A minibinder for a Streptomyces killer toxin-like beta/gamma crystallin domain-containing protein from an unclassified Amycolatopsis

Target sequence: MSIVIPVGVAEATDIVPCAGRDDFLNITVHPINDSSYEQCFANAGVHSVYNKWGNGGAMWLDKFWTGNNRVQWYGDGRWQPENPVDKWVLFSFPGHPGGVRIEQIRIL

Starting binder sequence: RRFSEDEEDRLERIIREILDELYGLDRVEDFDVTIRSESDDEAKLYVRAGDKRFRLTIYYDGDDWGLAIRKE

The predicted pose of the binder on its target:
């Protein structure tokens, strides 16, 4: 059931291979009731965070490494933190072992 | 907002556990946390763990909090 899809419809093109690179934004996310996995991003802008299995369910952010990027995430109806997370930091959510809601992530 | 002595002790224990989990610091005997600045929505900390140094920022969000860690 495969068809040739024009390049302009590939929503996942913002994701890059992590490839052991520490300069990429590396988010650890999971869908509801499923295992966590990493996704990496290298380009400025707003990136949608999708379940790679296509279930359409909510995504949860466990932690992220900013690499060479300043970062905010969108979840619970707002961009946060108000003062973006700086480059070269590991950001975690100790009060929320199951992570926080995420829909989009922004590299500034 | 200022931390009480009880709150500072809890904060130090929590930070030790987090850094130990992330960086393997359970064998470190010298560990201290210095609060460098604080406001209603964030606190900046300096942590010394043996010969390792970290700059942390705690982000407060109502009942939630986040932790940014920079190893120096």
């Amino acid at each position: 059931m495969s068809i040739v899809i024009p390049v302009g419809v590939a929503e996942a093109t913002d994701i890059v291979p992590c490839a052991g690179r520490d300069d990429f934004l590396n988010i650890t996310v999971h869908p509801i009731n499923d295992s966590s996995y990493e996704q990496c991003f290298a380009n400025a802008g707003v990136h949608s965070v999708y379940n790679k299995w296509g279930n359409g369910g909510a995504m949860w952010l466990d932690k992220f490494w900013t690499g060479n990027n300043r970062v905010q995430w969108y979840g619970d109806g707002r961009w946060q933190p108000e003062n973006p997370v700086d480059k070269w930091v590991l950001f975690s959510f100790p009060g929320h072992p199951g992570g926080v809601r995420i829909e989009q992530i922004r590299i500034l | 907002r200022r931390f009480s002595e009880d709150e500072e002790d809890r904060l130090e224990r929590i930070i030790r556990e987090i850094l130990d989990e992330l960086y393997g610091l359970d064998r470190v005997e010298d560990f201290d946390v210095t609060i460098r600045s604080e406001s209603d929505d964030e606190a900046k900390l300096y942590v010394r763990a043996g010969d390792k140094r970290f700059r942390l920022t705690i982000y407060y969000d109502g009942d939630d909090w986040g932790l940014a860690i920079r190893k120096e």

All structures and binding effects described here are inferred by computation, not measured.

The first design makes the change G66I and is predicted to bind more weakly than the starting binder. Gly66, in the binder's fourth strand, lightly brushes the target's stretch from Phe91 to Pro94. The variant cannot be placed reliably, but a branched side chain may crowd a spot where glycine lets the chains come close. The starting binder remains the current lead.

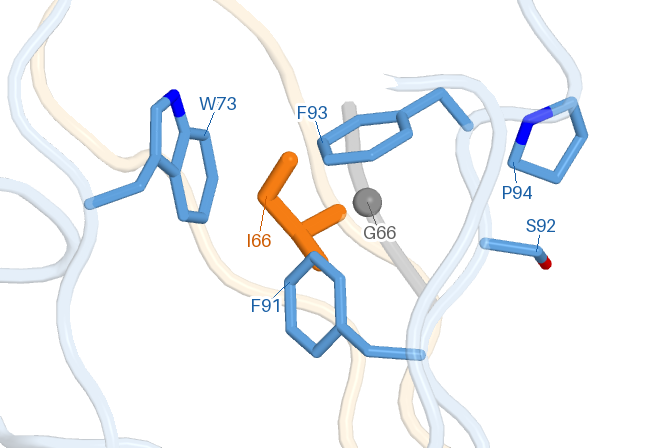
G66I is overlaid on the earlier pose near target Trp73 and Phe91 to Pro94, with the old residue gray, the new one orange and target residues blue. Dashes in these pictures mark polar contacts in a single prediction; the description keeps to bonds found in a majority of the models.

The next design combines E42N and I69N, and predicted affinity decreases. Binder Glu42, in the second strand, has no lasting contact with the target, whereas Ile69, in the fourth, forms a backbone hydrogen bond with target Leu90. Asparagine favors strands less than isoleucine does and might loosen this pairing, but the new pose is uncertain and the effects cannot be separated. Both changes are dropped.

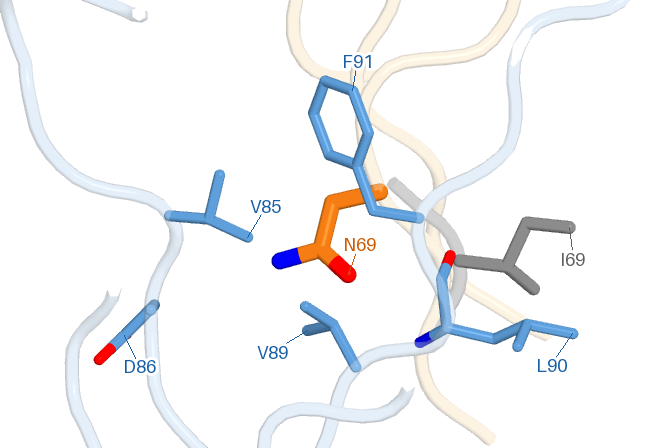
I69N is overlaid on the earlier pose beside target Val85, Asp86, Val89, Leu90 and Phe91.

Together, I18S and I69M are predicted to be roughly harmless. Ile18, in the binder's first helix, rests against target Pro94, and serine offers much less nonpolar surface, while methionine keeps position 69 hydrophobic. With no dependable pose, the contacts cannot explain the tie. The current lead stays.

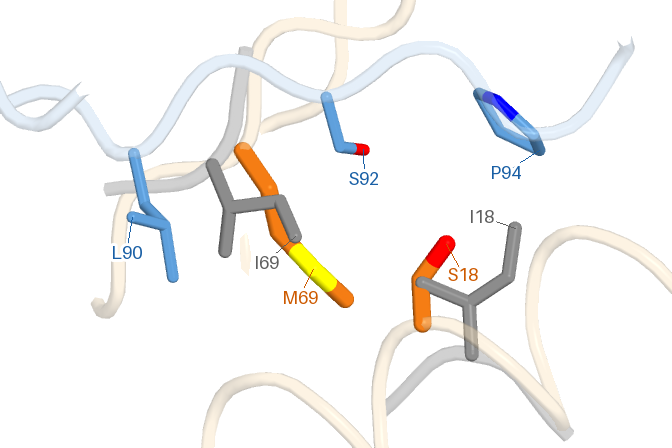
I18S and I69M are shown with target Leu90, Ser92 and Pro94.

Pairing Y23M with R70F is predicted to impair binding. Tyr23, in the binder's first helix, only grazes target Leu90. Arg70, in the fourth strand, forms a salt bridge with target Asp86, donates a hydrogen bond to the backbone of Lys87 and lies against Val89. Phenylalanine can supply neither polar interaction, a possible cause of the loss, although the pose is unresolved and Y23M may contribute. Neither is kept.

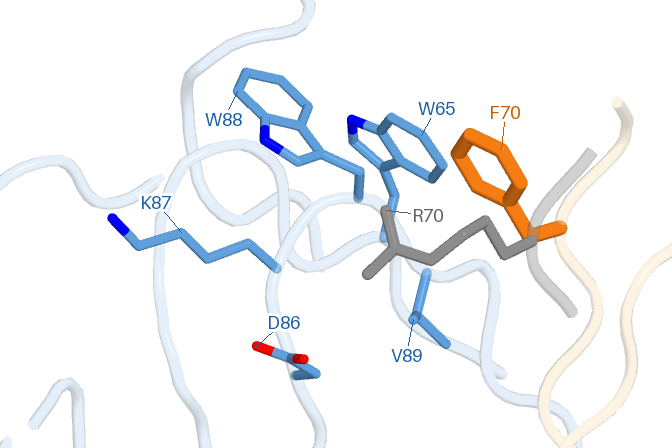
R70F is shown with target Trp65, Asp86, Lys87, Trp88 and Val89.

A design carrying R70L alone is predicted to destabilize the complex and is discarded. Its placement is uncertain, but leucine, like phenylalanine, has no charge to offer target Asp86. This suggests that nonpolar bulk cannot replace arginine's polar interactions in this lead.

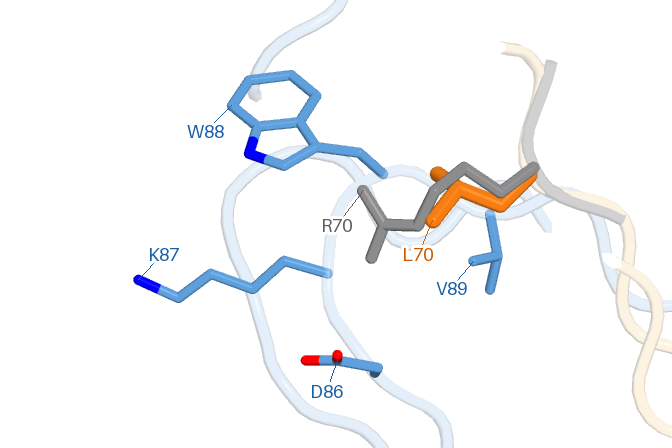
R70L is overlaid on the earlier pose near target Asp86, Lys87, Trp88 and Val89.

With R70K and K71Q, predicted affinity increases. Binder Lys70 retains the salt bridge to target Asp86 and the contact with Val89, though not the hydrogen bond to Lys87. Neighboring position 71 has no steady partner before or after. Keeping the positive charge probably makes lysine acceptable, but the contacts do not explain the gain, and neither change can take sole credit. This design becomes the current lead.

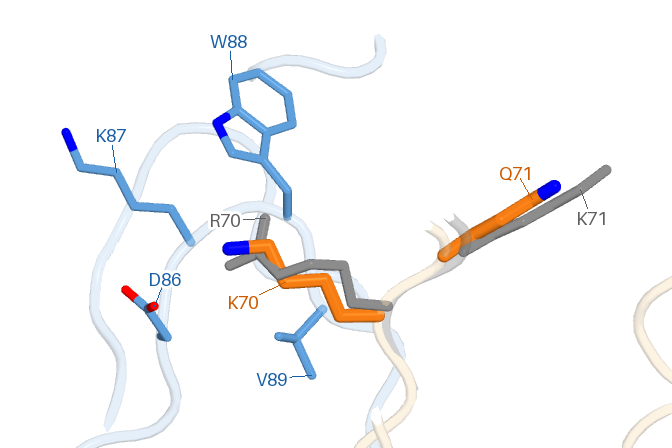
R70K and K71Q are shown with target Asp86, Lys87, Trp88 and Val89.

The combination of D61Y and G66P is predicted to bind far more weakly. Replacing Asp61, in the binder's third strand, removes a salt bridge to target Arg78. Proline at position 66 restricts the backbone and lacks an amide hydrogen, which could distort the strand running along the target. No trustworthy pose emerges to distinguish these possibilities, and the pair is rejected.

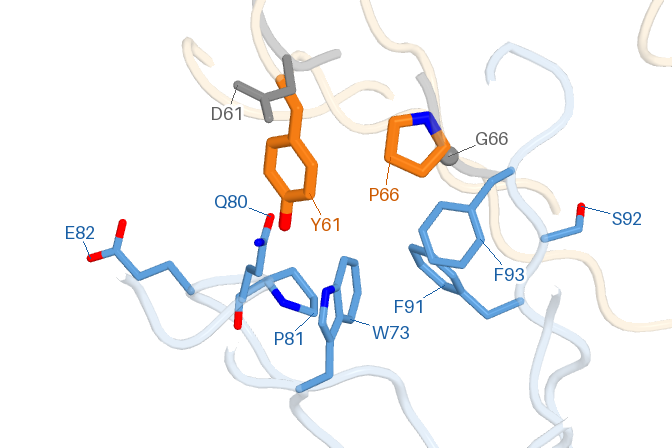
D61Y and G66P are shown with target Trp73, Gln80, Pro81, Glu82, Phe91, Ser92 and Phe93.

The change L67N is predicted to be very harmful. Leu67, in the binder's fourth strand, pairs its backbone with target Ser92 and leans on Pro94. Although the variant's pose is unclear, a small polar side chain plausibly gives up nonpolar contact and holds the strand less firmly. Leucine stays.

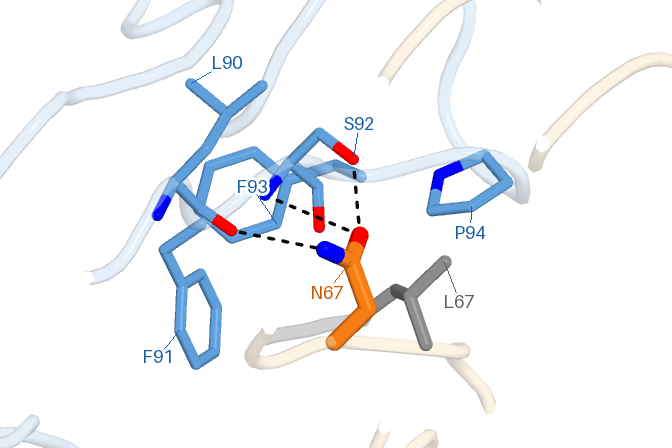
L67N is shown beside the target's stretch from Leu90 to Pro94.

W65D leaves predicted affinity about the same. Binder Trp65, in the fourth strand, lies on target Pro94 and Gly95, whereas aspartate touches and hydrogen-bonds to His96. The binder also shifts: its Ile18 moves from Pro94 to Leu90, its Leu22 moves from Leu90 to the target's own Trp65, and its Tyr59 leaves Pro81. Binder Glu21 approaches the like-charged target Glu38. Gains and losses appear to cancel, and the current lead is retained.

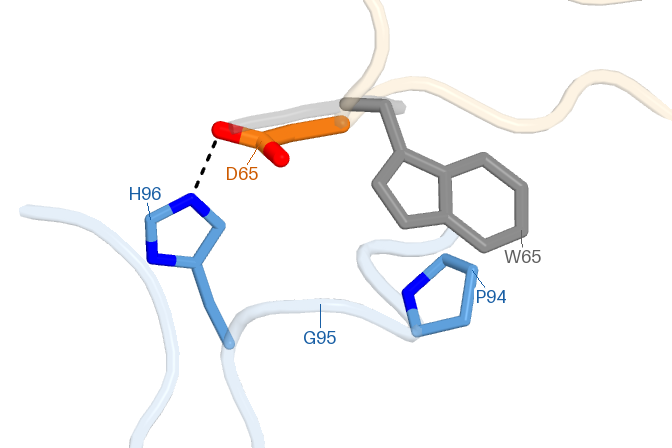
W65D is shown with target Pro94, Gly95 and His96.

On its own, D61Y is predicted to bind far more tightly. The binder gives up its salt bridge with target Arg78, and the tyrosine settles against Trp73, Gln80, Pro81 and Phe93. An aromatic ring probably covers this largely nonpolar patch much better than a short acid can. Binder Tyr59 gains contact with target Val85 and a hydrogen bond to the backbone of Asp86, and binder Ala68 meets Val89. Meanwhile, binder Trp65 leaves Gly95, and Lys70 loses both Asp86 and Val89, so its salt bridge seems dispensable in this arrangement. The result points to proline as the liability in the earlier pairing with G66P. This design becomes the current lead.

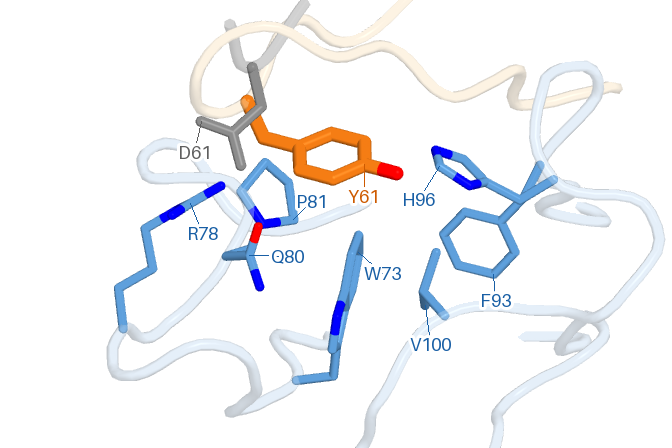
D61Y is shown with the old binder overlaid on the new pose, among target Trp73, Arg78, Gln80, Pro81, Phe93, His96 and Val100.

Introducing L67D with I69V is predicted to destabilize the complex greatly. These binder positions pair their backbones with target Ser92 and Leu90, respectively. Valine is a conservative replacement, while aspartate puts a charge where leucine met Pro94. Given L67N, position 67 is the likelier cause, though the changes are not separated and the pose is unreliable. Both are dropped.

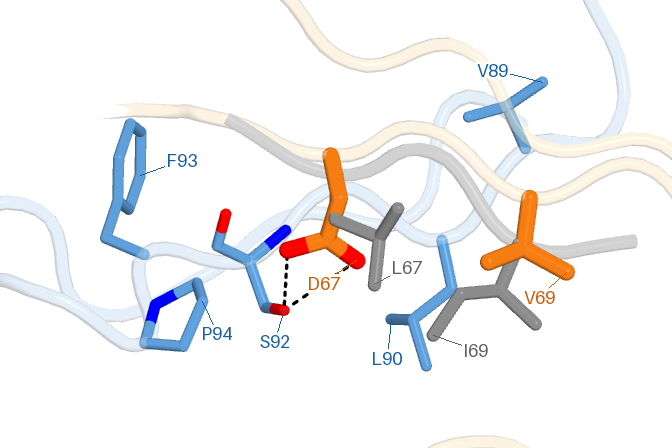
L67D and I69V are shown with target Val89, Leu90, Ser92, Phe93 and Pro94.

With G66T, predicted affinity decreases sharply. Binder Gly66 sits in light contact with target Phe91, Ser92 and Pro94. The variant has no well-defined pose, but threonine, like isoleucine, branches next to the backbone and may be too bulky here. Glycine is retained.

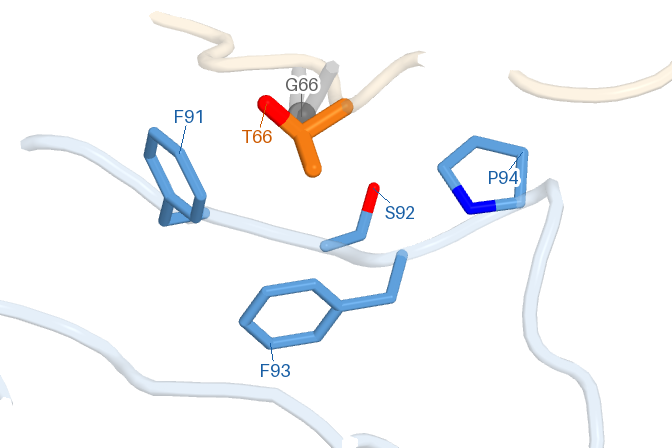
G66T is shown with target Phe91, Ser92, Phe93 and Pro94.

The change L22E is predicted to improve binding. Leu22, in the binder's first helix, rests on target Leu90. Glutamate preserves that contact and also reaches target Lys63, forming a salt bridge. Its methylene groups apparently stand in for leucine while its carboxylate meets a complementary charge. This design is the new current lead.

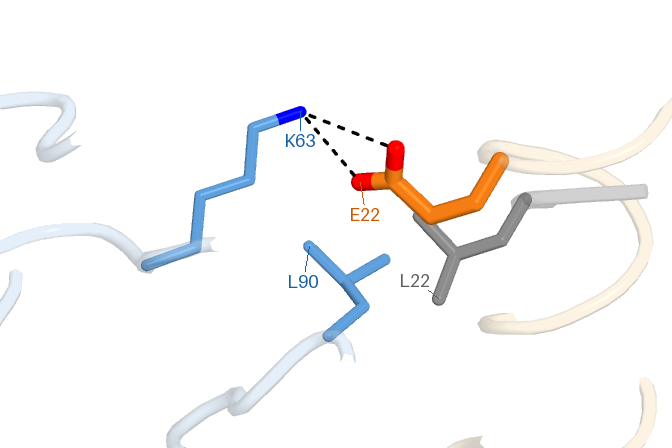
L22E is shown with target Lys63 and Leu90.

Applied to this lead, G66T is predicted to impair binding severely. Threonine now lies against target Phe91 and Phe93, and binder Ile69 gains contact with Leu90. However, binder Ile14 loses Pro94, and Tyr59 loses both Val85 and its hydrogen bond to the backbone of Asp86. Making room for the side chain seems to cost better interactions elsewhere, so the change is rejected.

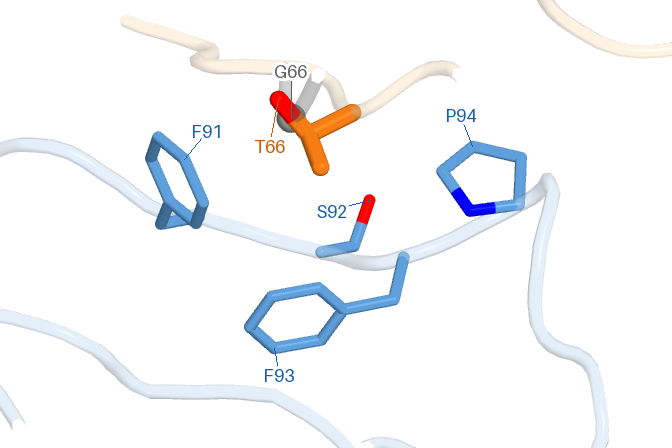
G66T is shown in the Glu22 binder beside target Phe91, Ser92, Phe93 and Pro94.

D64E is predicted to be harmless, with no clear benefit. At this position in the binder's fourth strand, either acid touches and hydrogen-bonds to target His96, suggesting that the site tolerates the extra length. Aspartate stays.

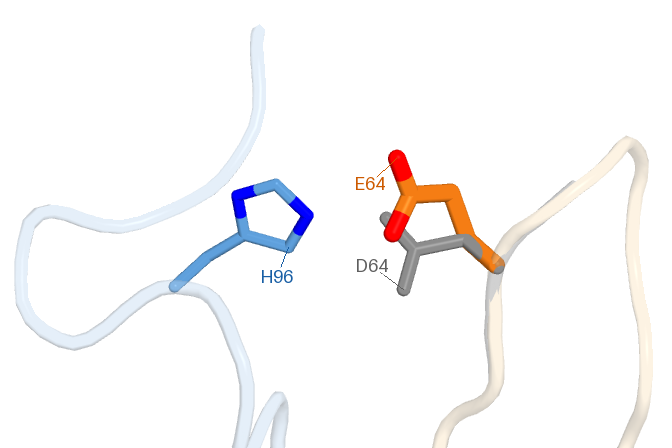
D64E is shown with target His96.

R10Y makes little difference to predicted affinity. Neither arginine nor tyrosine at this position in the binder's first helix makes steady contact with the target, which probably accounts for the indifference. The current lead is unchanged.

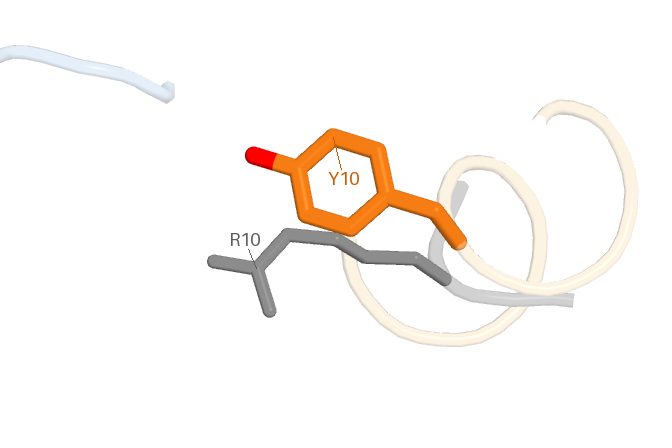
R10Y is shown with no target residue close enough to be drawn.

The best design overall carries L22E, D61Y, R70K and K71Q. It has a confidently modelled interface and is predicted to bind far more tightly than the starting binder.

Final binder sequence: RRFSEDEEDRLERIIREILDEEYGLDRVEDFDVTIRSESDDEAKLYVRAGDKRFRLTIYYYGDDWGLAIKQE

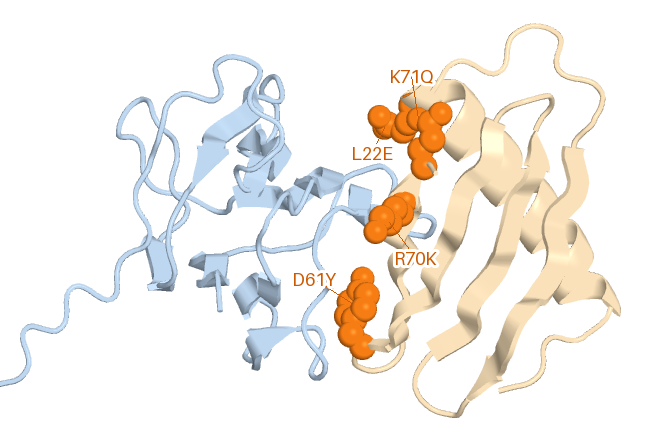
The whole final complex is shown with the target pale blue, the binder pale orange and the side chains that differ from the start as orange spheres.

The predictions favor a binder that lays a strand along the target, with backbone hydrogen bonds from binder positions 67 and 69 to target Ser92 and Leu90. That strand fares best with glycine at 66 and hydrophobic leucine at 67, while Ala68 fits against target Val89 and Phe91. Branched residues or proline at 66, and small polar or acidic residues at 67, are best avoided.

Beside the strand, the predictions favor tyrosine at binder position 61, covering target Trp73, Pro81 and Phe93, with Tyr59 against Pro81, Val85 and Phe91. Glutamate at 22 complements target Lys63, and either acid at 64 suits His96. Binder Ile14, Ile18 and Trp65 surround target Pro94, although changes at 18 and 65 appear tolerable. A positive residue is preferred to a hydrophobic one at 70 in the early designs, but its salt bridge is absent from the final model.